Designing a minibinder against the TonB C-terminal region

The target is the C-terminal region of a Chryseobacterium TonB protein.

Target sequence: MNKTFIFLFACFHIFIKSQKTSTDRISELPPAPSYSTDRKLRDPYDGVSIHDAPKDVVGKMNLEKVVFKPDQPAEFPGGIKTLKQKIYETVDPYNLTSFSHWGTVYIIIDDKGKITDLFVQTASNNLKEEMKSALEKIKTRWKPAQRKGMRVNSLFSFPVHFNFDVE

Starting minibinder sequence: SEEEIKYSILYEYMKEELKERGIDPEDDEVEHIAIPMFFNFLEENKDKSIEEIKKLLDPLAEEIVEEIRSQ

The predicted pose of the binder on its target:
């Protein structure tokens, strides 16, 4: 039984790839390379179902090529407790006072260990802003999730709550 | 906002319901299960008053505890 761990955040950069295109014909070619049908067997996103996504994130995040039940979940170095400690040290406590600010942070962690999307499900606007700010400042590279022995983009989530007493 | 305060009040009541059932609501593994379940419950019941929702917290807490114990 695989457990799904779902979390993500944003420091988004548009990846610009340079692609060289030539209209010049290469005059002779060897026979076409042999084609292998095993590429389809090695697609780590084959068989992923959107029905495995938490309903909270549907329509809120870009779920294209995202695994929700990976064989191995994405991991923050030092684990979730270390991540939560770094967040706690980073938030501005004066924005999370007066009542309980609580919710769930959802992040997409790509196959290189970078956060590429963030959604915070909460009734607290201050919590949304503090999670976005904190996760942008935490530059640590994650260990990406794996499926079928390959690194994949995955959804990762964790709960948060704050009610600082700032007198 | 009124919604933020409503959600905060009901969150404190749910924590008391979990405590009454012997579950530590501050435990990280408990929160991982309970918080998303509770948020979704509140969204499904947005049109209800705090008093109406409080009457539903006993069966919800039982459902959350059952999910926790199935881990």
């Amino acid at each position: 039984m695989n457990k799904t761990f779902i979390f993500l955040f944003a420091c988004f950069h548009i990846f610009i790839k340079s692609q060289k295109t030539s209209t010049d014909r290469i005059s002779e070619l060897p026979p076409a390379p042999s084609y292998s049908t095993d590429r389809k067997l090695r697609d780590p996103y084959d068989g992923v179902s959107i029905h495995d996504a938490p309903k909270d994130v549907v329509g809120k995040m870009n779920l294209e090529k995202v695994v929700f039940k990976p064989d191995q979940p994405a991991e923050f170095p030092g684990g979730i407790k270390t991540l939560k400690q770094k967040i706690y040290e980073t938030v501005d406590p004066y924005n999370l006072t007066s009542f309980s600010h609580w919710g769930t942070v959802y992040i997409i962690i790509d196959d290189k260990g970078k956060i590429t999307d963030l959604f915070v499900q909460t009734a607290s606007n201050n919590l949304k802003e503090e999670m976005k700010s904190a996760l942008e400042k935490i530059k640590t590279r994650w260990k990406p999730a794996q499926r079928k022995g390959m690194r994949v983009n995955s959804l990762f989530s964790f709960p948060v709550h704050f009610n600082f007493d700032v007198e | 906002s009124e919604e933020e305060i409503k959600y905060s009040i009901l969150y404190e009541y749910m924590k008391e319901e979990l405590k009454e059932r012997g579950i530590d609501p501050e435990d990280d593994e408990v929160e991982h299960i309970a918080i998303p379940m509770f948020f979704n419950f509140l969204e499904e019941n947005k049109d209800k008053s705090i008093e109406e929702i409080k009457k539903l917290l006993d069966p919800l807490a039982e459902e959350i505890v059952e999910e926790i114990r199935s881990q």

All structures here are computed, and every binding outcome is a prediction drawn from a modeled interface rather than a measurement.

1. The first candidate is I35L+N40S. In the starting binder, our initial working design, Ile35 rests against target Trp102, Gly103 and Pro159, and Asn40 hydrogen-bonds to target Asp56. What this variant does to predicted binding is reduce it sharply, so it is dropped. No reliable bound structure emerges. Leucine branches differently from isoleucine and may fit less well, but the two substitutions cannot be judged separately.

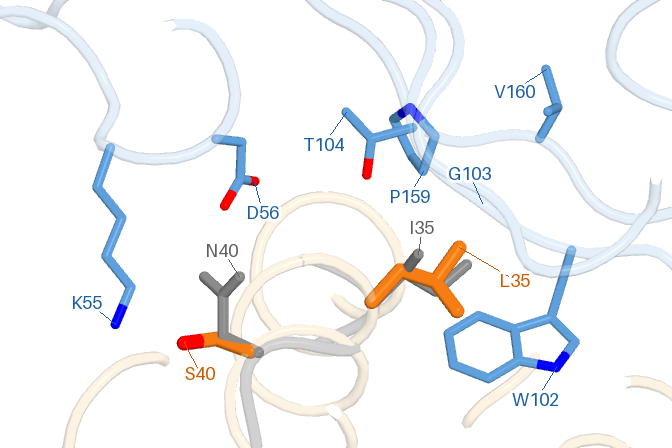
I35L+N40S laid onto the earlier pose near target Asp56, Trp102 and Pro159, with old side chains gray, new ones orange and target residues blue. Throughout, dashed lines are the polar contacts of just the one model drawn; the text counts only contacts that most of the models share.

2. F39L+E44Q changes binder Phe39, which lies against target Trp102, Gln121 and Thr122, and Glu44, which has no lasting target contact. Here is the takeaway: predicted binding deteriorates greatly, and the candidate is discarded. Leu39 reaches the same residues, but the binder shifts, its Tyr7 leaving target Trp102 and its Ser8 no longer nestling against target Ser100. A smaller side chain at 39 may seat the binder differently.

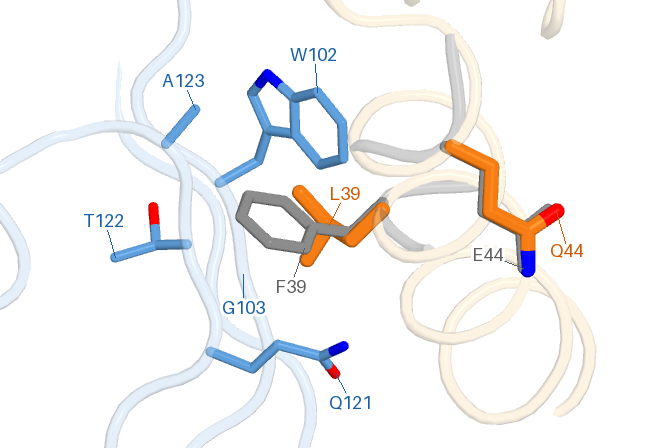
F39L+E44Q, with the old binder laid onto the new pose near target Trp102, Gln121 and Thr122.

3. In E4R+N40H, binder Glu4 starts out touching target Phe99 and Ser124 and hydrogen-bonding to the backbone of Asn125; binder Asn40 bonds to target Asp56. With these substitutions, the modeled hold on the target loosens drastically, and neither is kept. The binder cannot be placed with confidence. Arginine reverses the charge and cannot accept a hydrogen bond as glutamate does, which may contribute.

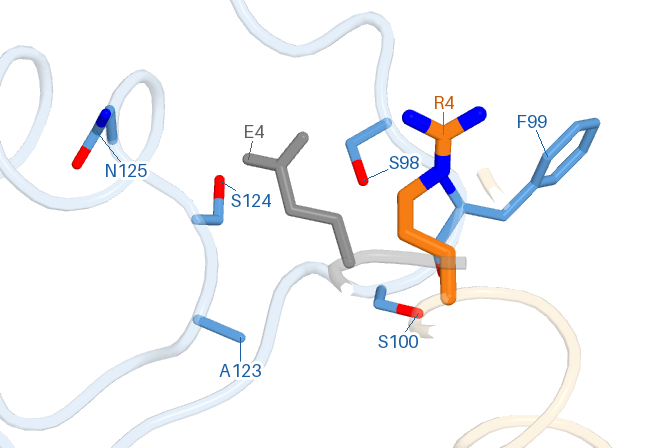
E4R beside target Phe99, Ser124 and Asn125.

4. H32A+F39I alters binder His32, which leans on target Pro159, and Phe39, next to target Trp102, Gln121 and Thr122. What the variant does to expected binding is weaken it severely, so the working design stands. The model finds no dependable arrangement. Both substitutions remove a flat ring from the second helix, plausibly leaving too little surface against the target.

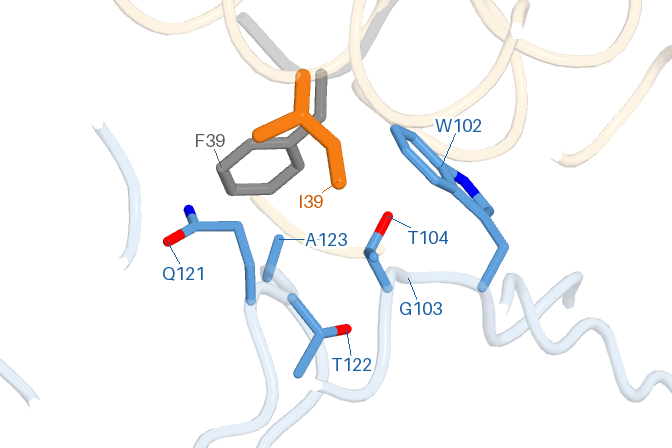
F39I near target Trp102, Gln121 and Thr122.

5. E12D+F38Y changes binder Glu12, a hydrogen-bond partner of target Ser100, and Phe38, which adjoins target Trp102. The takeaway is that predicted binding falls steeply, and the pair is set aside. The bound position becomes uncertain. Both changes look conservative, yet aspartate has a shorter reach, and tyrosine adds a hydroxyl that needs room and a polar partner. Either could matter.

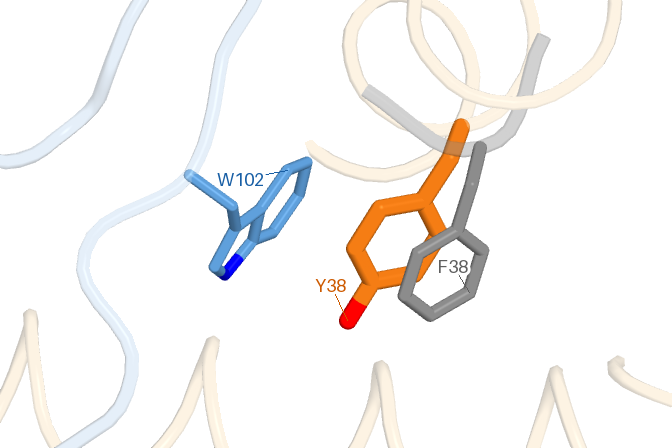
F38Y next to target Trp102.

6. I5Q+L42V replaces binder Ile5, which meets target Phe99, and Leu42, which meets target Trp102. With this pair, the computed hold loosens greatly, and the working design is retained. No trustworthy complex is obtained. Making one side chain polar and shortening the other probably reduces nonpolar cover over the target's aromatic rings.

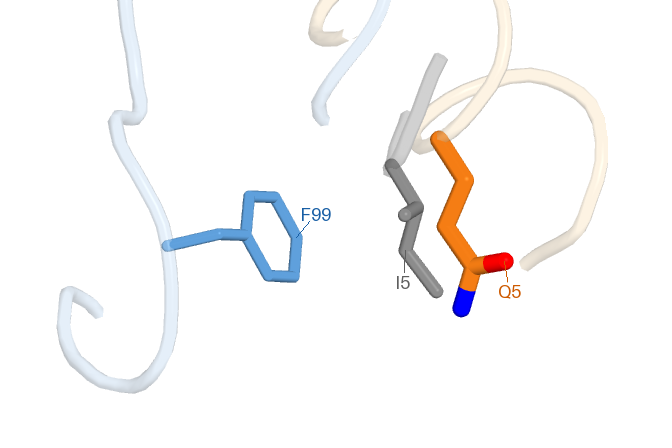
I5Q next to target Phe99.

7. E4M+E31V substitutes binder Glu4, in contact with target Phe99, Ser124 and Asn125, and Glu31, which touches target Pro159 and hydrogen-bonds to His161. What it does to predicted binding is reduce it markedly, so it is not carried forward. The model settles on no clear placement. Glu4 has now been replaced in two such candidates, hinting that its bond to the target backbone matters, though neither tests it alone.

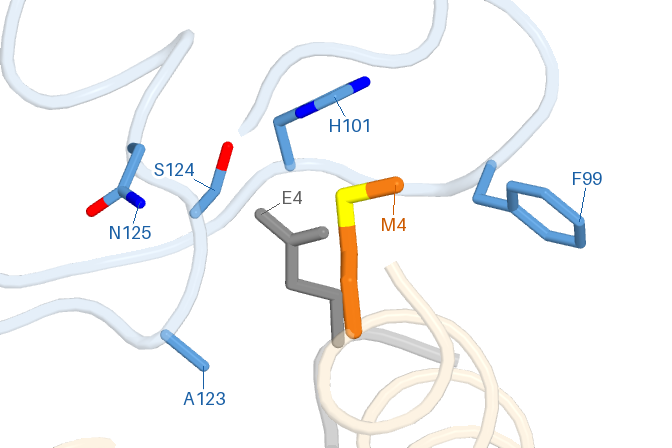
E4M beside target Phe99, Ser124 and Asn125.

8. E26L+E31I replaces two binder glutamates that hydrogen-bond to target His161: Glu26 in the loop, and Glu31, which also touches target Pro159. The takeaway here is that predicted binding improves, and this becomes the working design. Leu26 meets target Leu8 and Ile31 stays against target Pro159, while binder Tyr11 loses touch with target Ser100. Nonpolar side chains cost less to remove from water than carboxylates, which may outweigh the lost hydrogen bonds.

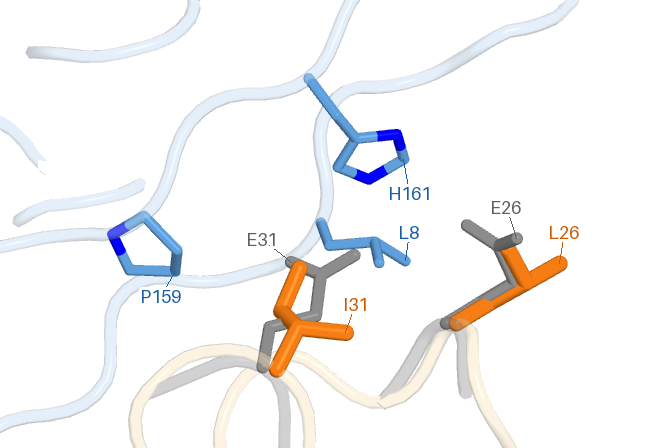
E26L+E31I, with the old binder laid onto the new pose near target Leu8, Pro159 and His161.

9. E29F+F38H changes binder Glu29, which makes no consistent target contact, and Phe38, beside target Trp102. With these changes, the predicted hold loosens sharply, and both are dropped. No credible bound structure results. Histidine, like tyrosine earlier, brings polarity to position 38, so a purely hydrocarbon ring may suit it, although the new Phe29 could also be responsible.

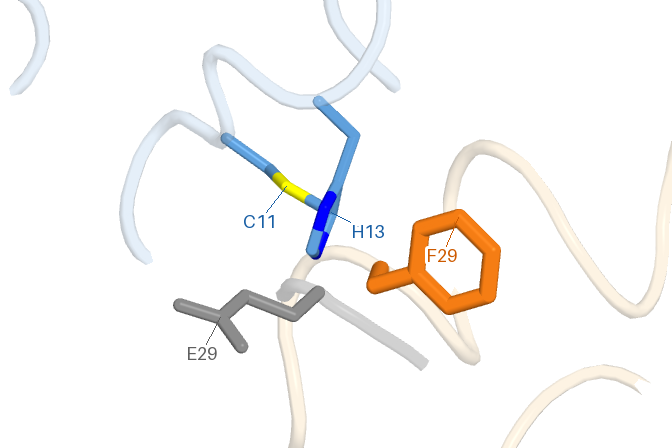
E29F laid onto the earlier pose near target Cys11 and His13.

10. In Y7W+F39R, binder Tyr7 initially touches target Trp102 and Ala123 and shares a backbone hydrogen bond with that tryptophan. Binder Phe39 lies against target Trp102, Gln121, Thr122 and Ala123. What the variant does to modeled binding is cut it severely, leaving the working design in place. Its position on the target is unresolved. A larger ring and a charge arrive together around target Trp102, and either might disrupt the fit.

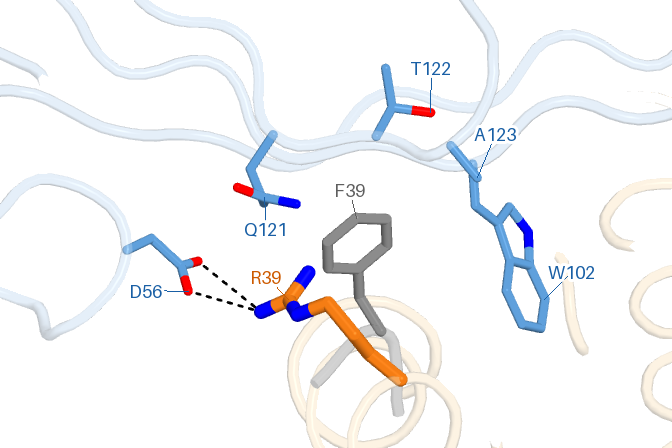
F39R near target Asp56, Trp102 and Gln121.

11. I31Q+I35F changes binder Ile31, against target Pro159, and Ile35, now against target Trp102 and Gly103. Here is the takeaway: predicted binding strengthens, and the candidate becomes the working design. Gln31 touches target Pro159 and hydrogen-bonds to His161, while Phe35 spans target Trp102, Gly103, Pro159 and His161. Binder His32 gains a backbone bond to target Ser157 and contact with Phe158, and binder Tyr11 returns to target Ser100. The broad ring probably covers this strand surface more fully and the amide restores a bond without a charge, but their contributions are not separable.

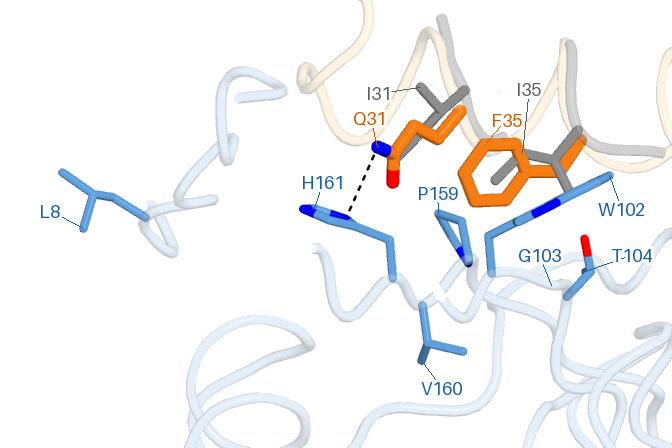
I31Q+I35F near target Trp102, Gly103, Pro159 and His161.

12. S8A+E29Q alters binder Ser8, which touches target Phe99 and Ser100 and hydrogen-bonds to the latter's backbone, and Glu29, which lacks a regular target partner. With this pair, the predicted hold is essentially unchanged, so the working design stays. Ala8 keeps the neighbors without the bond, Gln29 remains unengaged, and binder His32 loses contact with target Phe158. A small side chain at 8 seems sufficient even without a hydroxyl.

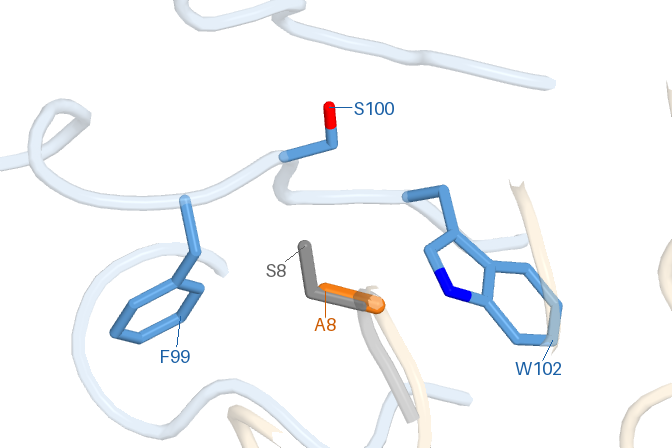
S8A beside target Phe99, Ser100 and Trp102.

13. Y11F+L26Y changes binder Tyr11, against target Ser100 and Trp102, and Leu26, which now only grazes target His161. What it does to predicted binding is essentially nothing, and it is not adopted. Phe11 keeps those contacts and adds target His161, while Tyr26 finds no stable partner. Binder Tyr7 loses its bond to target Trp102, and binder His32 parts from target Phe158. The ring at 11 appears to matter more than its hydroxyl.

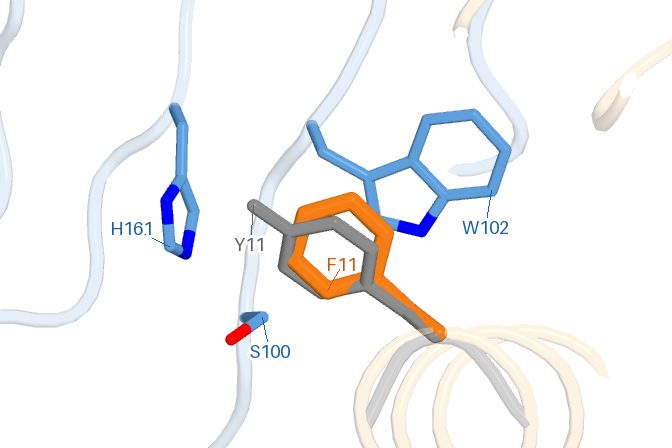
Y11F, with the old binder laid onto the new pose near target Ser100, Trp102 and His161.

14. L26H+N40K replaces binder Leu26, at the fringe of target His161, and Asn40, now hydrogen-bonded to target Asp56 and Gln121. The takeaway is that predicted binding holds steady, and the working design is kept. Neither new residue engages the target consistently. The Asn40 bonds therefore seem dispensable here, which casts suspicion on I35L and E4R in the earlier candidates that changed position 40.

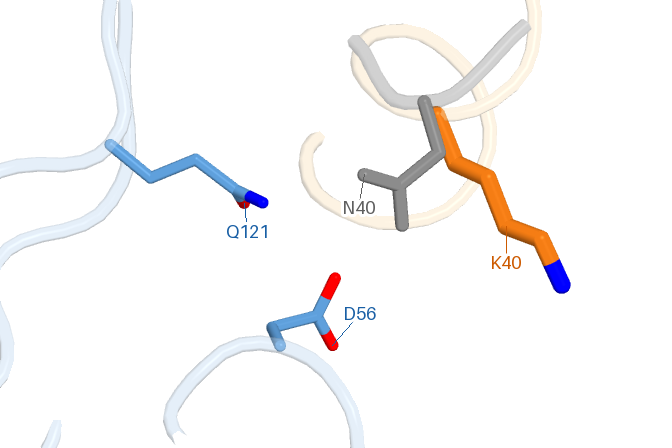
N40K near target Asp56 and Gln121.

15. D28L+P36R changes binder Asp28, which forms a salt bridge with target Lys84 and touches Pro159, and Pro36, which brushes target Asp56, Thr104, Tyr106 and Gln121. With these substitutions, the expected hold stays about the same, and they are left behind. Leu28 rests against target Ile80, Lys84 and Pro159, Arg36 forms a salt bridge with target Asp56, and binder Gln31 loses its bond to target His161. Gains and losses may simply cancel.

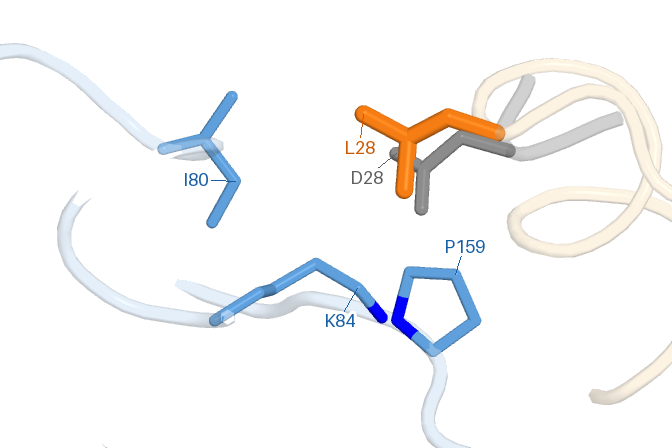
D28L near target Ile80, Lys84 and Pro159.

16. F35W+F39Y enlarges binder Phe35, which covers target Trp102, Gly103, Pro159 and His161, and Phe39, against target Trp102, Gln121, Thr122 and Ala123. What this does to predicted binding is reduce it greatly, so it is discarded. Trp35 only skims target Pro159, and Tyr39 keeps its neighbors except target Ala123. Binder Gln31 and His32 lose hydrogen bonds to target His161 and Ser157, respectively. Tryptophan may be too bulky to lie where phenylalanine does, though the added hydroxyl could contribute.

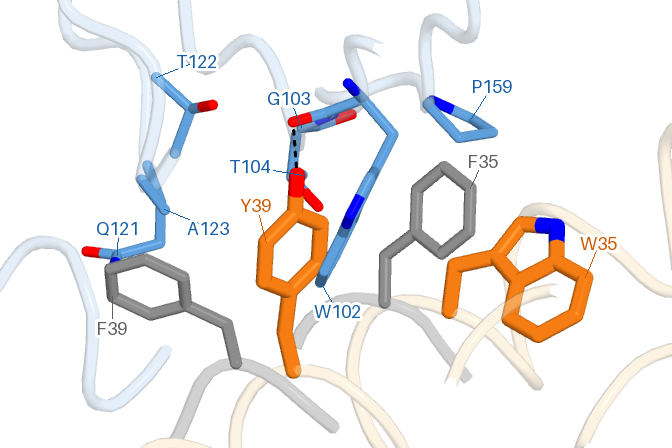
F35W+F39Y near target Trp102, Gln121, Thr122 and Pro159.

17. F35I+F39Q replaces the same binder rings, both touching target Trp102, and returns position 35 to its starting residue. Here is the takeaway: predicted binding deteriorates sharply, and the working design stands. Ile35 keeps the neighbors Phe35 had, while Gln39 touches target Trp102 and Gly103 and hydrogen-bonds to Thr104 and the Gln121 backbone. Binder Ile5, Ser8 and Asp28 stop resting against target Phe99, Ser100 and Pro159, respectively. New polar bonds apparently cannot compensate for the lost aromatic surface.

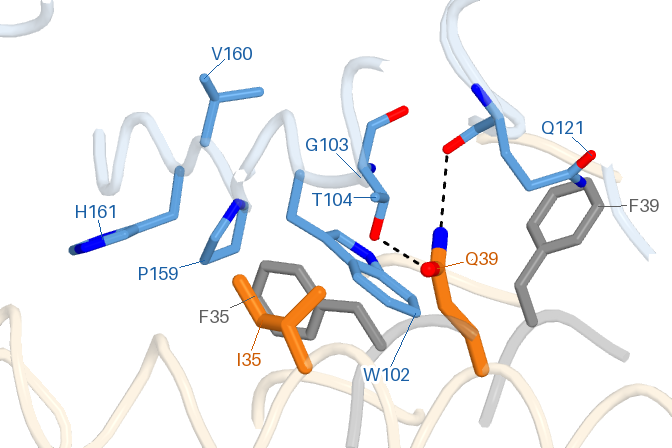
F35I+F39Q near target Trp102, Thr104, Gln121 and Pro159.

The best design overall is candidate 11, which carries E26L+E31Q+I35F relative to the start. It is predicted to bind far better than the starting design, and its interface is modeled with confidence.

Final sequence: SEEEIKYSILYEYMKEELKERGIDPLDDEVQHIAFPMFFNFLEENKDKSIEEIKKLLDPLAEEIVEEIRSQ

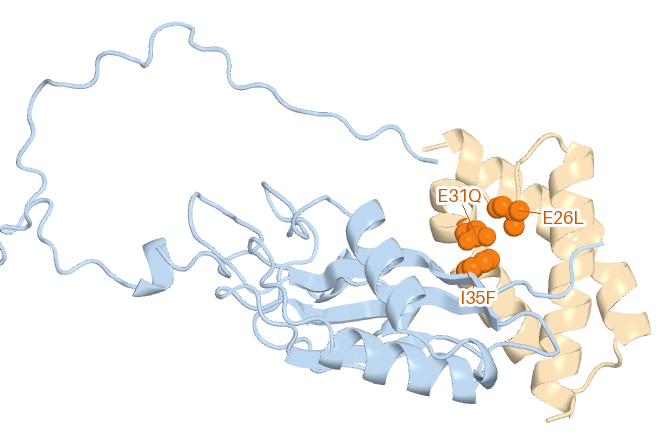
The whole final complex, with the target pale blue, the binder pale orange and side chains that differ from the start as orange spheres.

The predictions favor a binder that surrounds target Trp102 with aromatic and nonpolar side chains, here Tyr7, Tyr11, Phe35, Phe38, Phe39 and Leu42. Phenylalanine is the preferred choice at binder positions 35, 38 and 39, and also serves at 11. Every candidate that replaces Phe38 or Phe39 is predicted to bind much more weakly, although each carries a second substitution.

Around this core, the predictions favor Glu4 bonding to the backbone of target Asn125, nonpolar Ile5 against target Phe99, a small residue at 8, and Glu12 reaching target Ser100. Along target residues 157 to 161, they favor binder His32 and an uncharged Gln31 that can bond to target His161. Binder positions 26, 28, 36 and 40 appear more tolerant.

The changes to avoid, on these predictions, are smaller, polar or charged replacements for the phenylalanines around target Trp102, and oversized rings in the same region. Extra hydrogen bonds or salt bridges do not by themselves improve predicted binding; a close nonpolar fit appears to come first.